# Reviewing a nanobody interface on a TraR/DksA family regulator

The surface this nanobody covers is made of the target's N-terminal helix, a second helix from later in the chain, and the loop that follows it. It mixes charged side chains with aromatic and aliphatic ones. The target is a TraR/DksA family transcriptional regulator from Oceanospirillaceae, possibly one domain of the full protein.

Target sequence: MDREQLERCHEALIKLKQELSEEIASLEQSARPVQLDQQAVGRVSRGDAMQQQSMALANLEQCRQRMQEVMHAEQRFSEAEYGYCEHCDSVISLPRLLARPESRFCLSCQSAVERTQ

Starting nanobody: QVQLVESGGGLVQAGGSLRLSCAASGYTDSIYAYGWFRQAPGKEREGVAAMAILGGLPLYADSVKGRFTISRDKGKNTVYLQMDSLKPEDTATYYCAAQSIGKRGGQYDHWGQGTQVTVSS

The two are predicted to dock like this:
């Protein structure tokens, strides 16, 4: 990749990092424990609140996992290793990196990793 | 086509501080990262600190963490090494180096002439 291409990928990564940070903060608020209040909350309303909390916790975990991949990509930038597949060492395509700047693997290696999980 | 010139070396007492500068000139838009290396007599050259121009945290050798700080002045194409709490074992020739875009980590292809740092006990 040339300097312009590296800058585009880095900008995409920073944008993703900010979007994830904002989403995590929102989900953390939605994932707060449901307060038990015998006077204010009906049984159906409390059940709905607990279901919303459970969904927020699951989404929060997914966002935190993706944030870890973003932080890993930042480290790869600092090491001059960004844009190389961590399995086969081939160059990851620019369209793939622009769409998913946190990518660790080329498309074929990513498919293979997903099959073994 | 990229030139690197170090300055700021000298003699300092143990516990003292020194700031090294590296002025980059020429085709500096081709640079991905800057590094500081050192070589003491009879020893192999070792990496001290590094930073990429596109974000990320600086990297440091374990022997200098918490004592040395790498920084960059984008407007002047200048890289610095602030060296605090100096020890006699920090005595070495210090080299500024640059890694071009397209090289992998650890492949520094531009080097300065070096500047001597001597830390007396």
């Amino acid at each position: 990749m040339d300097r312009e291409q590296l800058e585009r990928c880095h900008e995409a990564l920073i944008k993703l990092k900010q979007e994830l940070s904002e989403e995590i903060a929102s989900l953390e608020q939605s994932a707060r424990p449901v307060q038990l209040d015998q006077q204010a909350v009906g049984r159906v309303s409390r059940g709905d609140a607990m279901q919303q909390q459970s969904m927020a916790l699951a989404n929060l975990e997914q966002c935190r996992q993706r944030m870890q991949e973003v932080m890993h990509a930042e480290q790869r930038f600092s090491e001059a290793e960004y844009g190389y597949c961590e399995h086969c060492d081939s160059v990851i395509s620019l369209p793939r990196l622009l769409a998913r700047p946190e990518s660790r693997f080329c498309l074929s290696c990513q498919s293979a990793v997903e099959r073994t999980q | 086509q990229v030139q690197l010139v170090e300055s700021g070396g000298g003699l300092v007492q143990a516990g003292g501080s020194l700031r090294l500068s590296c002025a980059a000139s020429g085709y500096t838009d081709s640079i991905y990262a800057y590094g500081w290396f050192r070589q003491a007599p009879g020893k192999e050259r070792e990496g001290v600190a590094a930073m990429a121009i596109l974000g990320g945290l600086p990297l440091y050798a374990d022997s200098v963490k918490g004592r040395f700080t790498i920084s960059r002045d984008k407007g002047k194409n200048t890289v610095y090494l602030q060296m605090d709490s100096l020890k006699p074992e920090d005595t070495a020739t210090y080299y500024c180096a640059a890694q071009s875009i397209g090289k992998r980590g650890g492949q520094y292809d531009h080097w300065g002439q070096g500047t001597q740092v001597t830390v007396s006990s």

All structures and outcomes here come from computation, and none from measured affinities. Residues are numbered sequentially along each chain, without an antibody scheme. Edits always belong to the binder, and each design is built on and compared with the current lead, initially the starting nanobody.

## The N-terminal helix and its surroundings

The first design is D29->L/L54->F. In CDR1, D29 forms a salt bridge and a backbone hydrogen bond with target R3; in CDR2, L54 rests against target L6, E7, H10 and F77. The pair favorably shifts predicted binding and becomes the current lead. L29 keeps the hydrogen bond and trades the salt bridge for packing, while F54 meets the same partners as leucine. A broad ring may cover this partly aromatic patch better, though neither edit is tested alone.

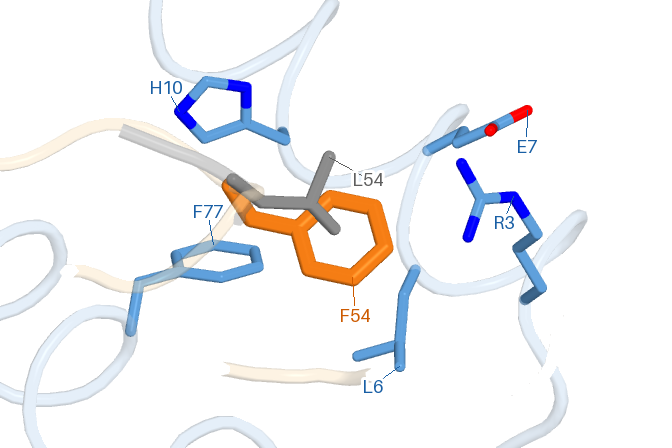
L54->F beside target R3, L6, E7, H10 and F77, with the old side chain gray, the new one orange and target residues blue. Dashes in these pictures mark polar contacts in a single prediction; the text goes by what most predictions agree on, which may be fewer bonds.

L57->V/R104->I changes a CDR2 residue that grazes target S78 and a CDR3 arginine that lies against target Y84 and forms salt bridges with E81 and D89, despite the like charge of nearby R76. There is reason to expect much weaker binding, and the lead stands. The variant cannot be placed reliably on the target. Isoleucine cannot pair with the acidic residues, a plausible cause.

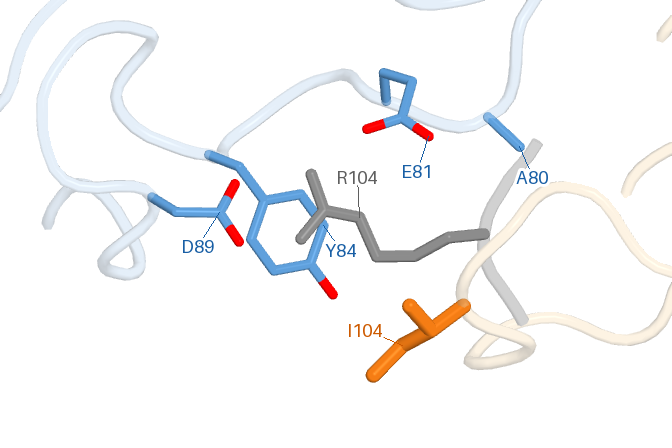
R104->I laid onto the earlier pose, near target E81, Y84 and D89.

F54->L/G55->D replaces the ring over target L6, E7, H10 and F77, along with a glycine that brushes target H10 and S78. Predicted recognition is poorer than in the current lead. L54 keeps those partners and adds a backbone hydrogen bond to target H10, binder I53 reaches target R3, and D55 finds no lasting contact. The smaller side chain at 54 or the new charge at 55 could be responsible.

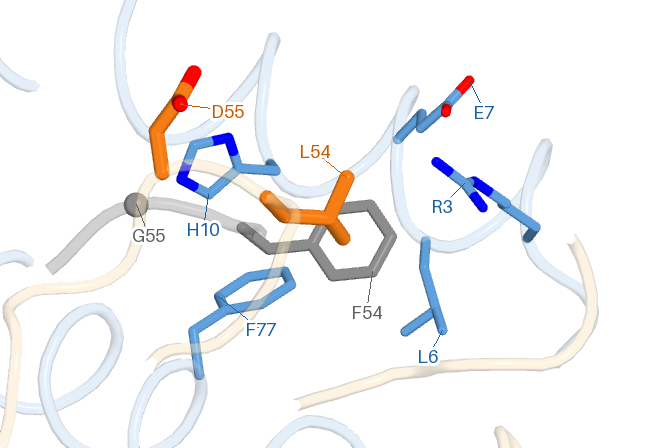
F54->L/G55->D with target R3, L6, E7, H10 and F77.

## The edges of the site

Y32->K alters a CDR1 tyrosine that sits against target L6, F77 and A80 and hydrogen-bonds to the F77 backbone. Once it is introduced, the modelled interaction weakens sharply, so the edit is dropped. No dependable pose emerges. A positive charge may be poorly tolerated among these nonpolar neighbors.

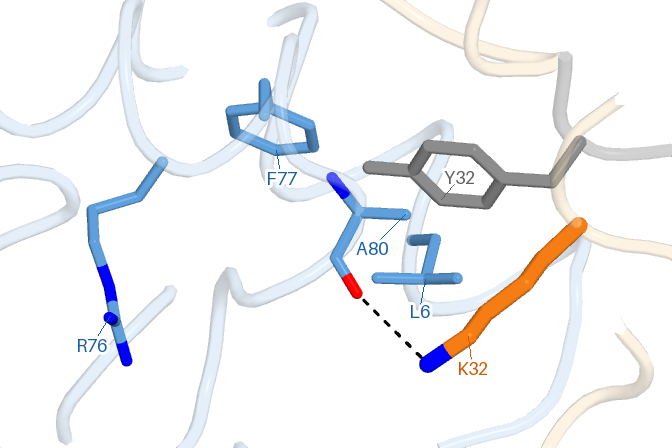
Y32->K near target L6, R76, F77 and A80.

L57->N/I101->Y changes the light touch on target S78 and a CDR3 isoleucine lying against target D2 and R3. Placed in the current lead, the pair shifts predicted binding very unfavorably and is set aside. The binder's position becomes uncertain. Tyrosine might crowd the start of the helix, but the asparagine could also contribute.

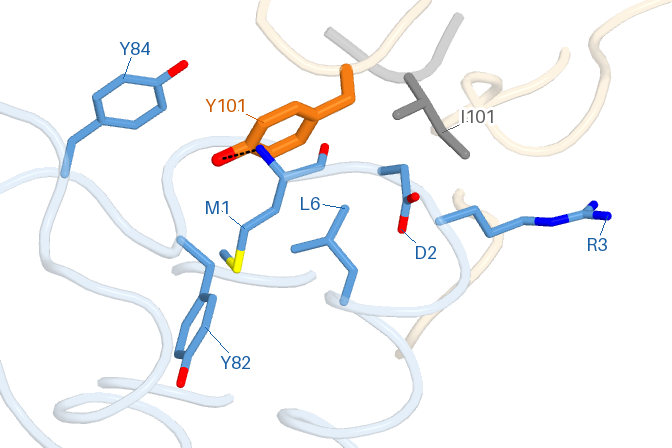
I101->Y near target D2, R3, L6, Y82 and Y84.

K103->A shortens a CDR3 lysine that only skims target A80. Binding is expected to be far weaker, and the lysine stays. No reliable complex is obtained, a result that so marginal a contact does not explain.

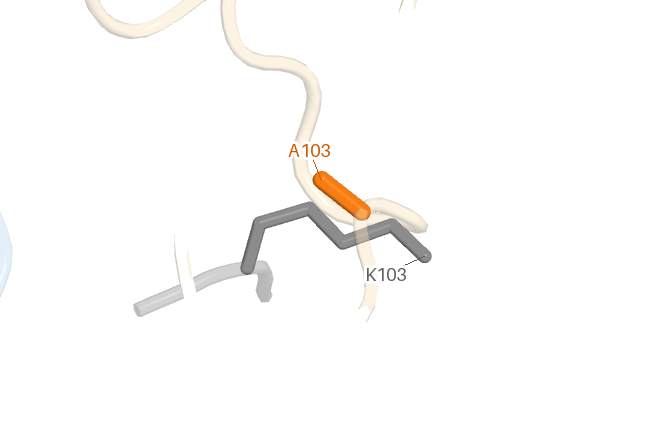
K103->A laid onto the earlier pose, with no target residue close enough to draw.

G55->N/R104->Q replaces the glycine near target H10 and S78 and the arginine paired with target E81 and D89. Predicted recognition is much poorer than in the current lead, which is kept. The pose is again unresolved. Glutamine can hydrogen-bond but, like isoleucine, carries no charge, so lost salt bridges would fit both results; each comes with a second edit, however.

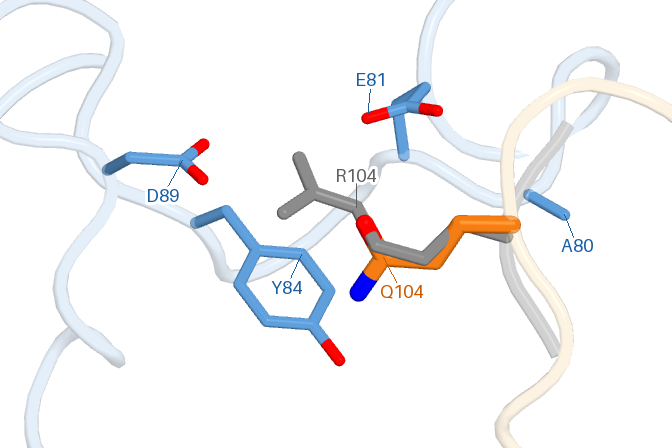
R104->Q laid onto the earlier pose, near target E81, Y84 and D89.

## Between the helices and along the following loop

G56->F/L57->H edits adjacent CDR2 residues: the glycine just reaches target E74 and S78, and the leucine grazes S78. With both introduced, the predicted interaction strengthens, making this the current lead. F56 settles against target H10, L13, I14, E74 and F77, and its backbone hydrogen-bonds to S78. H57 lies against target Q75 and S78 and hydrogen-bonds to both. Binder F54 also reaches target R3, and binder L59 meets target E79. The gain probably comes from one ring spanning the helices while a polar ring engages the hydrogen-bonding groups alongside.

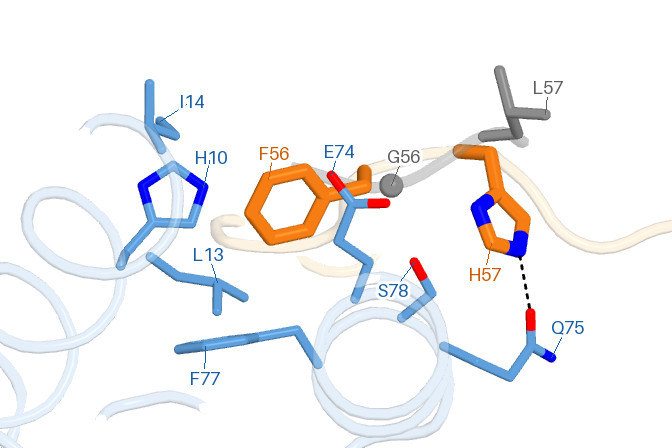
G56->F/L57->H with target H10, L13, I14, E74, Q75, F77 and S78.

F56->L/I101->L swaps the ring between the helices and the isoleucine against target D2, R3 and L6. The pair moves predicted binding sharply in the unfavorable direction and is not kept. The model offers no trustworthy pose. Both replacements are hydrophobic, which suggests that shape matters at one or both positions.

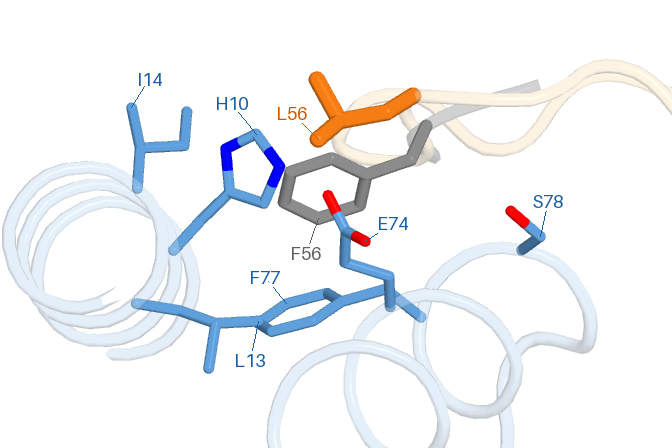
F56->L beside target H10, L13, I14, E74 and F77.

Q99->R lengthens a CDR3 residue that makes only glancing contact with target A80. There is reason to expect stronger binding, and the edit joins the lead. R99 rests on target A80, hydrogen-bonds to the backbones of E79 and A80, and forms a salt bridge with E81. Binder A52 gains contact with target A80, while L29 and Y32 lose their hydrogen bonds and I101 leaves target D2. A long, positive hydrogen-bond donor appears to suit this acidic turn enough to outweigh those losses.

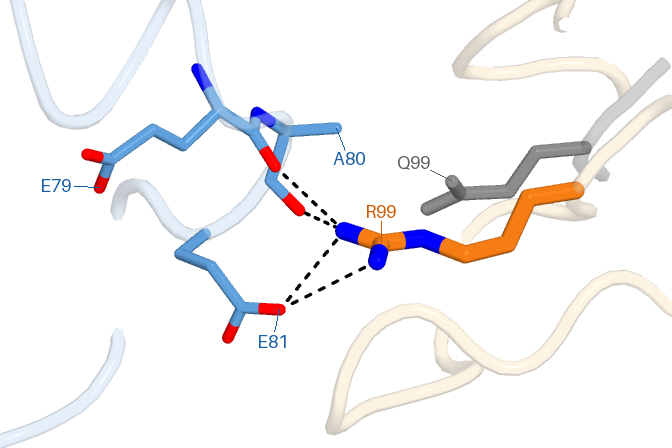
Q99->R with target E79, A80 and E81.

A52->Y/F54->Q changes a CDR2 alanine tucked against target S78 and A80, and the ring covering target R3, L6, E7, H10 and F77. Modelled recognition falls far below that of the current lead, so neither edit is retained. No convincing pose remains. Tyrosine may not fit where alanine sits, and glutamine gives up aromatic surface; either could account for it.

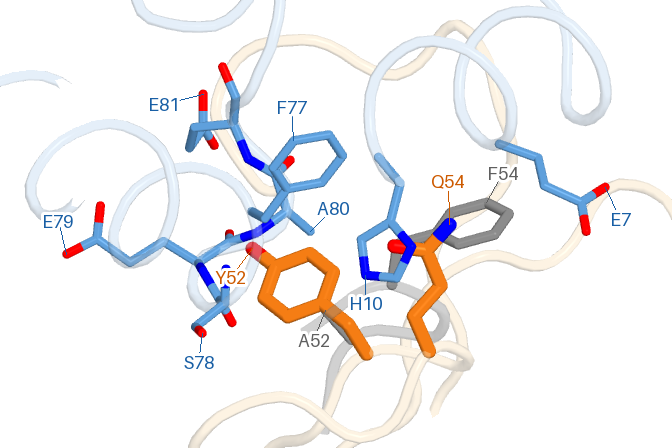
A52->Y/F54->Q laid onto the earlier pose, near target E7, H10, F77, S78 and A80.

K103->L replaces a lysine that now has no persistent target contact. The predicted interaction persists essentially unaltered, and the lead keeps lysine. Leucine does not engage the target either. The charge seems dispensable here, and the contrast with alanine in an earlier lead may reflect the loop's own structure.

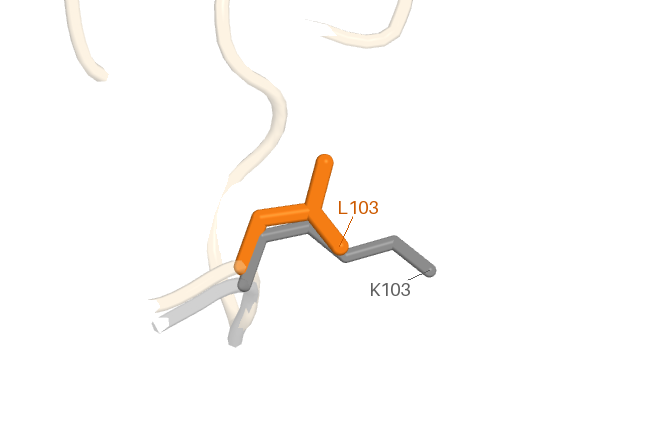
K103->L, with no target residue close enough to draw.

I31->L/H57->G changes a CDR1 residue that brushes target R3 and the histidine bonded to target Q75 and S78. In the current lead, the pair causes a large unfavorable shift in predicted binding and is discarded. The complex is too uncertain to read. Removing the histidine's packing and hydrogen bonds is the likelier cause, though it is not isolated.

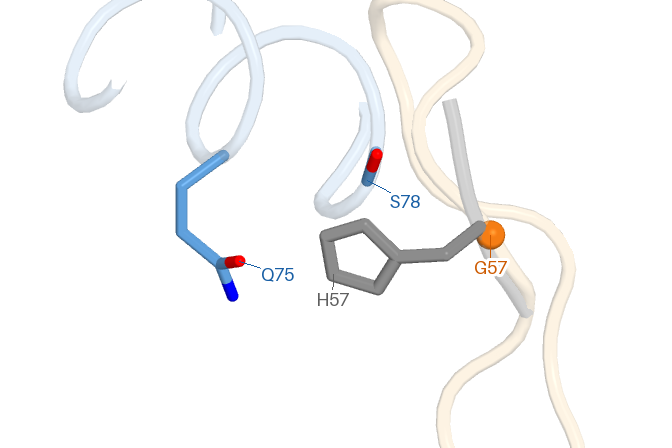
H57->G laid onto the earlier pose, beside target Q75 and S78.

## The H10 and F77 face and its flanks

Y32->I/F56->L replaces the tyrosine against target L6 and A80 and the phenylalanine against target H10, L13, I14, E74 and F77. Much weaker binding is expected, and the lead is unchanged. I32 only grazes its neighbors, and L56 keeps just the backbone hydrogen bond to target S78. Binder L29 loses its packing on target R3, while binder T28 bonds to R3 and I101 regains target D2. Leucine apparently cannot fill the space between the helices.

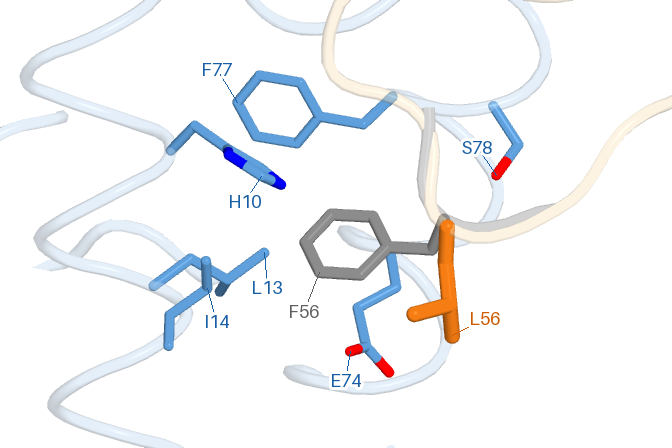
F56->L with target H10, L13, I14, E74, F77 and S78.

F56->G removes that same ring between the helices, with no other edit. Predicted recognition is far poorer than in the current lead, so phenylalanine stays. G56 merely skims target S78. Binder A52 loses target A80, and F54 loses target R3 and its hydrogen bond to H10, although binder T28 and Y32 gain hydrogen bonds. This isolates F56 as important and suggests that it also steadies the rest of CDR2.

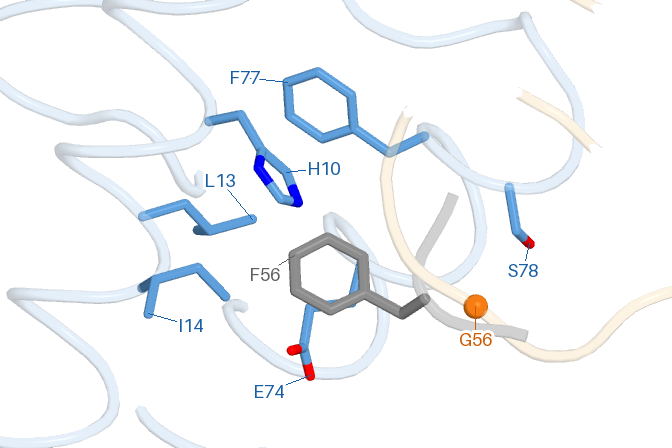
F56->G beside target H10, L13, I14, E74 and F77.

F56->H/R99->H puts histidine in place of both the ring between the helices and the arginine at target E79, A80 and E81. Once both are introduced, the modelled interaction weakens greatly, and the lead holds. No pose can be trusted. Histidine is more polar than phenylalanine, and shorter and less often charged than arginine, so both sites may suffer.

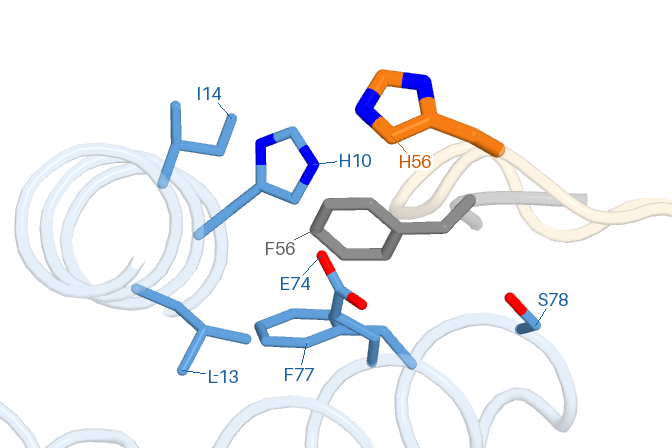
F56->H laid onto the earlier pose, near target H10, L13, I14, E74 and F77.

F54->I/F56->Y edits both CDR2 phenylalanines, which share target H10 and F77. The pair shifts predicted binding heavily for the worse and is not carried forward. I54 still meets target L6, E7, H10 and F77 but loses R3 and the hydrogen bond to H10, while Y56 has no stable contact. Its hydroxyl may be hard to accommodate near target L13 and I14, or I54 may reposition the loop.

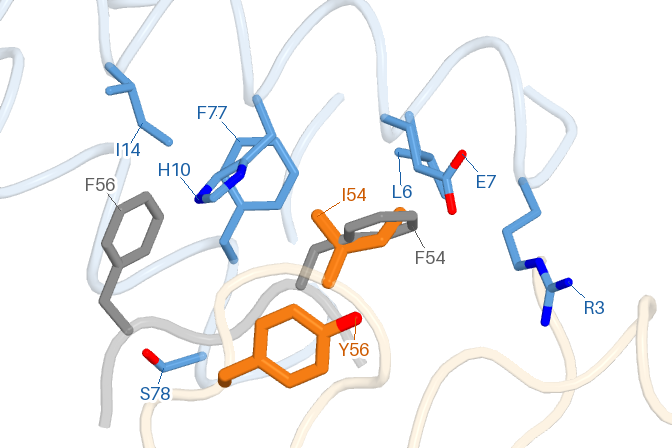
F54->I/F56->Y with target R3, L6, E7, H10, I14 and F77.

Y32->G/K103->L removes the tyrosine against target L6 and A80 and replaces the lysine that has no regular partner. There is reason to expect stronger binding, and this becomes the current lead. G32 makes no lasting contact, and L103 just brushes target A80. Since K103->L alone makes little difference in the same lead, the gain probably involves Y32->G, alone or in combination. The contacts do not explain it, though glycine may give the loops room that lysine and isoleucine would not.

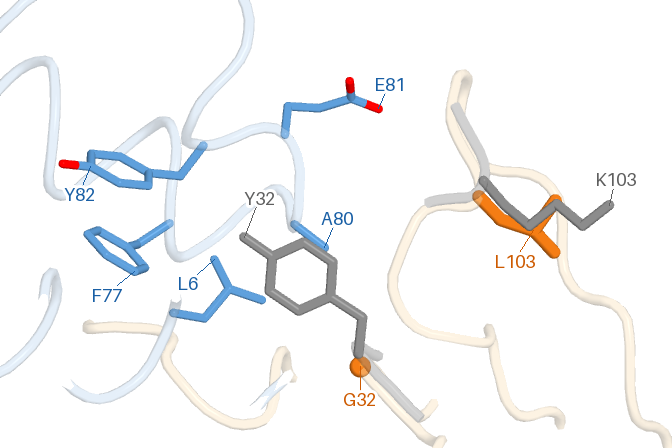
Y32->G/K103->L near target L6, F77, A80, E81 and Y82.

F56->P/I101->V changes the ring spanning the helices and the isoleucine against target R3. Recognition is predicted to be much poorer than in the current lead, which stands. P56 touches only target E74 and loses the hydrogen bond to S78, while V101 meets target D2 and R3. Binder T28 and I31 gain backbone hydrogen bonds to target R3, but A52, F54 and H57 each lose contacts. Proline lacks both the ring's reach and a backbone NH, which probably unsettles CDR2.

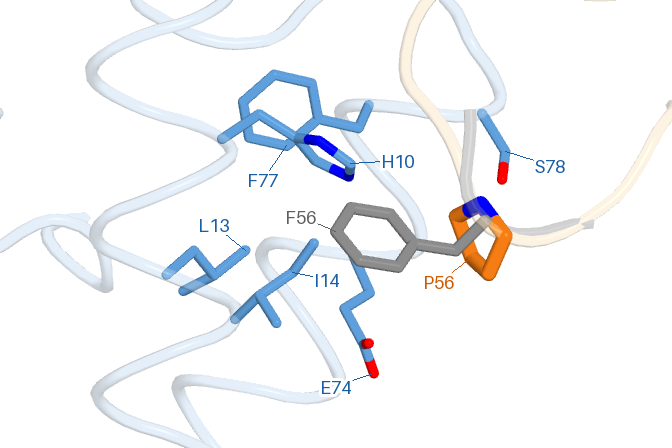
F56->P beside target H10, L13, I14, E74, F77 and S78.

## What the target wants from a binder

The best design overall carries D29->L/Y32->G/L54->F/G56->F/L57->H/Q99->R/K103->L. Its interface is confidently modelled, and it is predicted to bind far better than the starting nanobody.

Final nanobody: QVQLVESGGGLVQAGGSLRLSCAASGYTLSIGAYGWFRQAPGKEREGVAAMAIFGFHPLYADSVKGRFTISRDKGKNTVYLQMDSLKPEDTATYYCAARSIGLRGGQYDHWGQGTQVTVSS

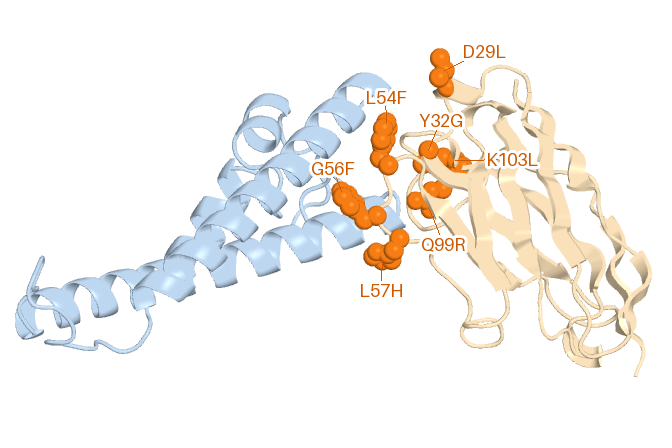
The whole final complex, with the target pale blue, the binder pale orange and side chains that differ from the start as orange spheres.

The predictions favor an aromatic CDR2 across the two helices. The clearest case is binder F56, against target H10, L13, I14, E74 and F77: every design that replaces it fares far worse. Binder F54 covers the adjoining target R3, L6, E7, H10 and F77, and H57 supplies hydrogen bonds to target Q75 and S78, though both are tested only alongside other edits.

At the acidic turn and loop, the predictions favor arginines: binder R99 bonds to the target E79 and A80 backbones in the final model, and R104 pairs with target E81 and D89. Binder L29 and I101 provide aliphatic packing against target R3, and small residues at binder positions 32, 52 and 55 appear suitable.

The predictions argue against lysine at binder position 32, alanine at 103, and smaller or more polar replacements for F56. With less certainty, they also disfavor bulk at 52, replacing F54, H57 or I101, and removing the charge from either arginine.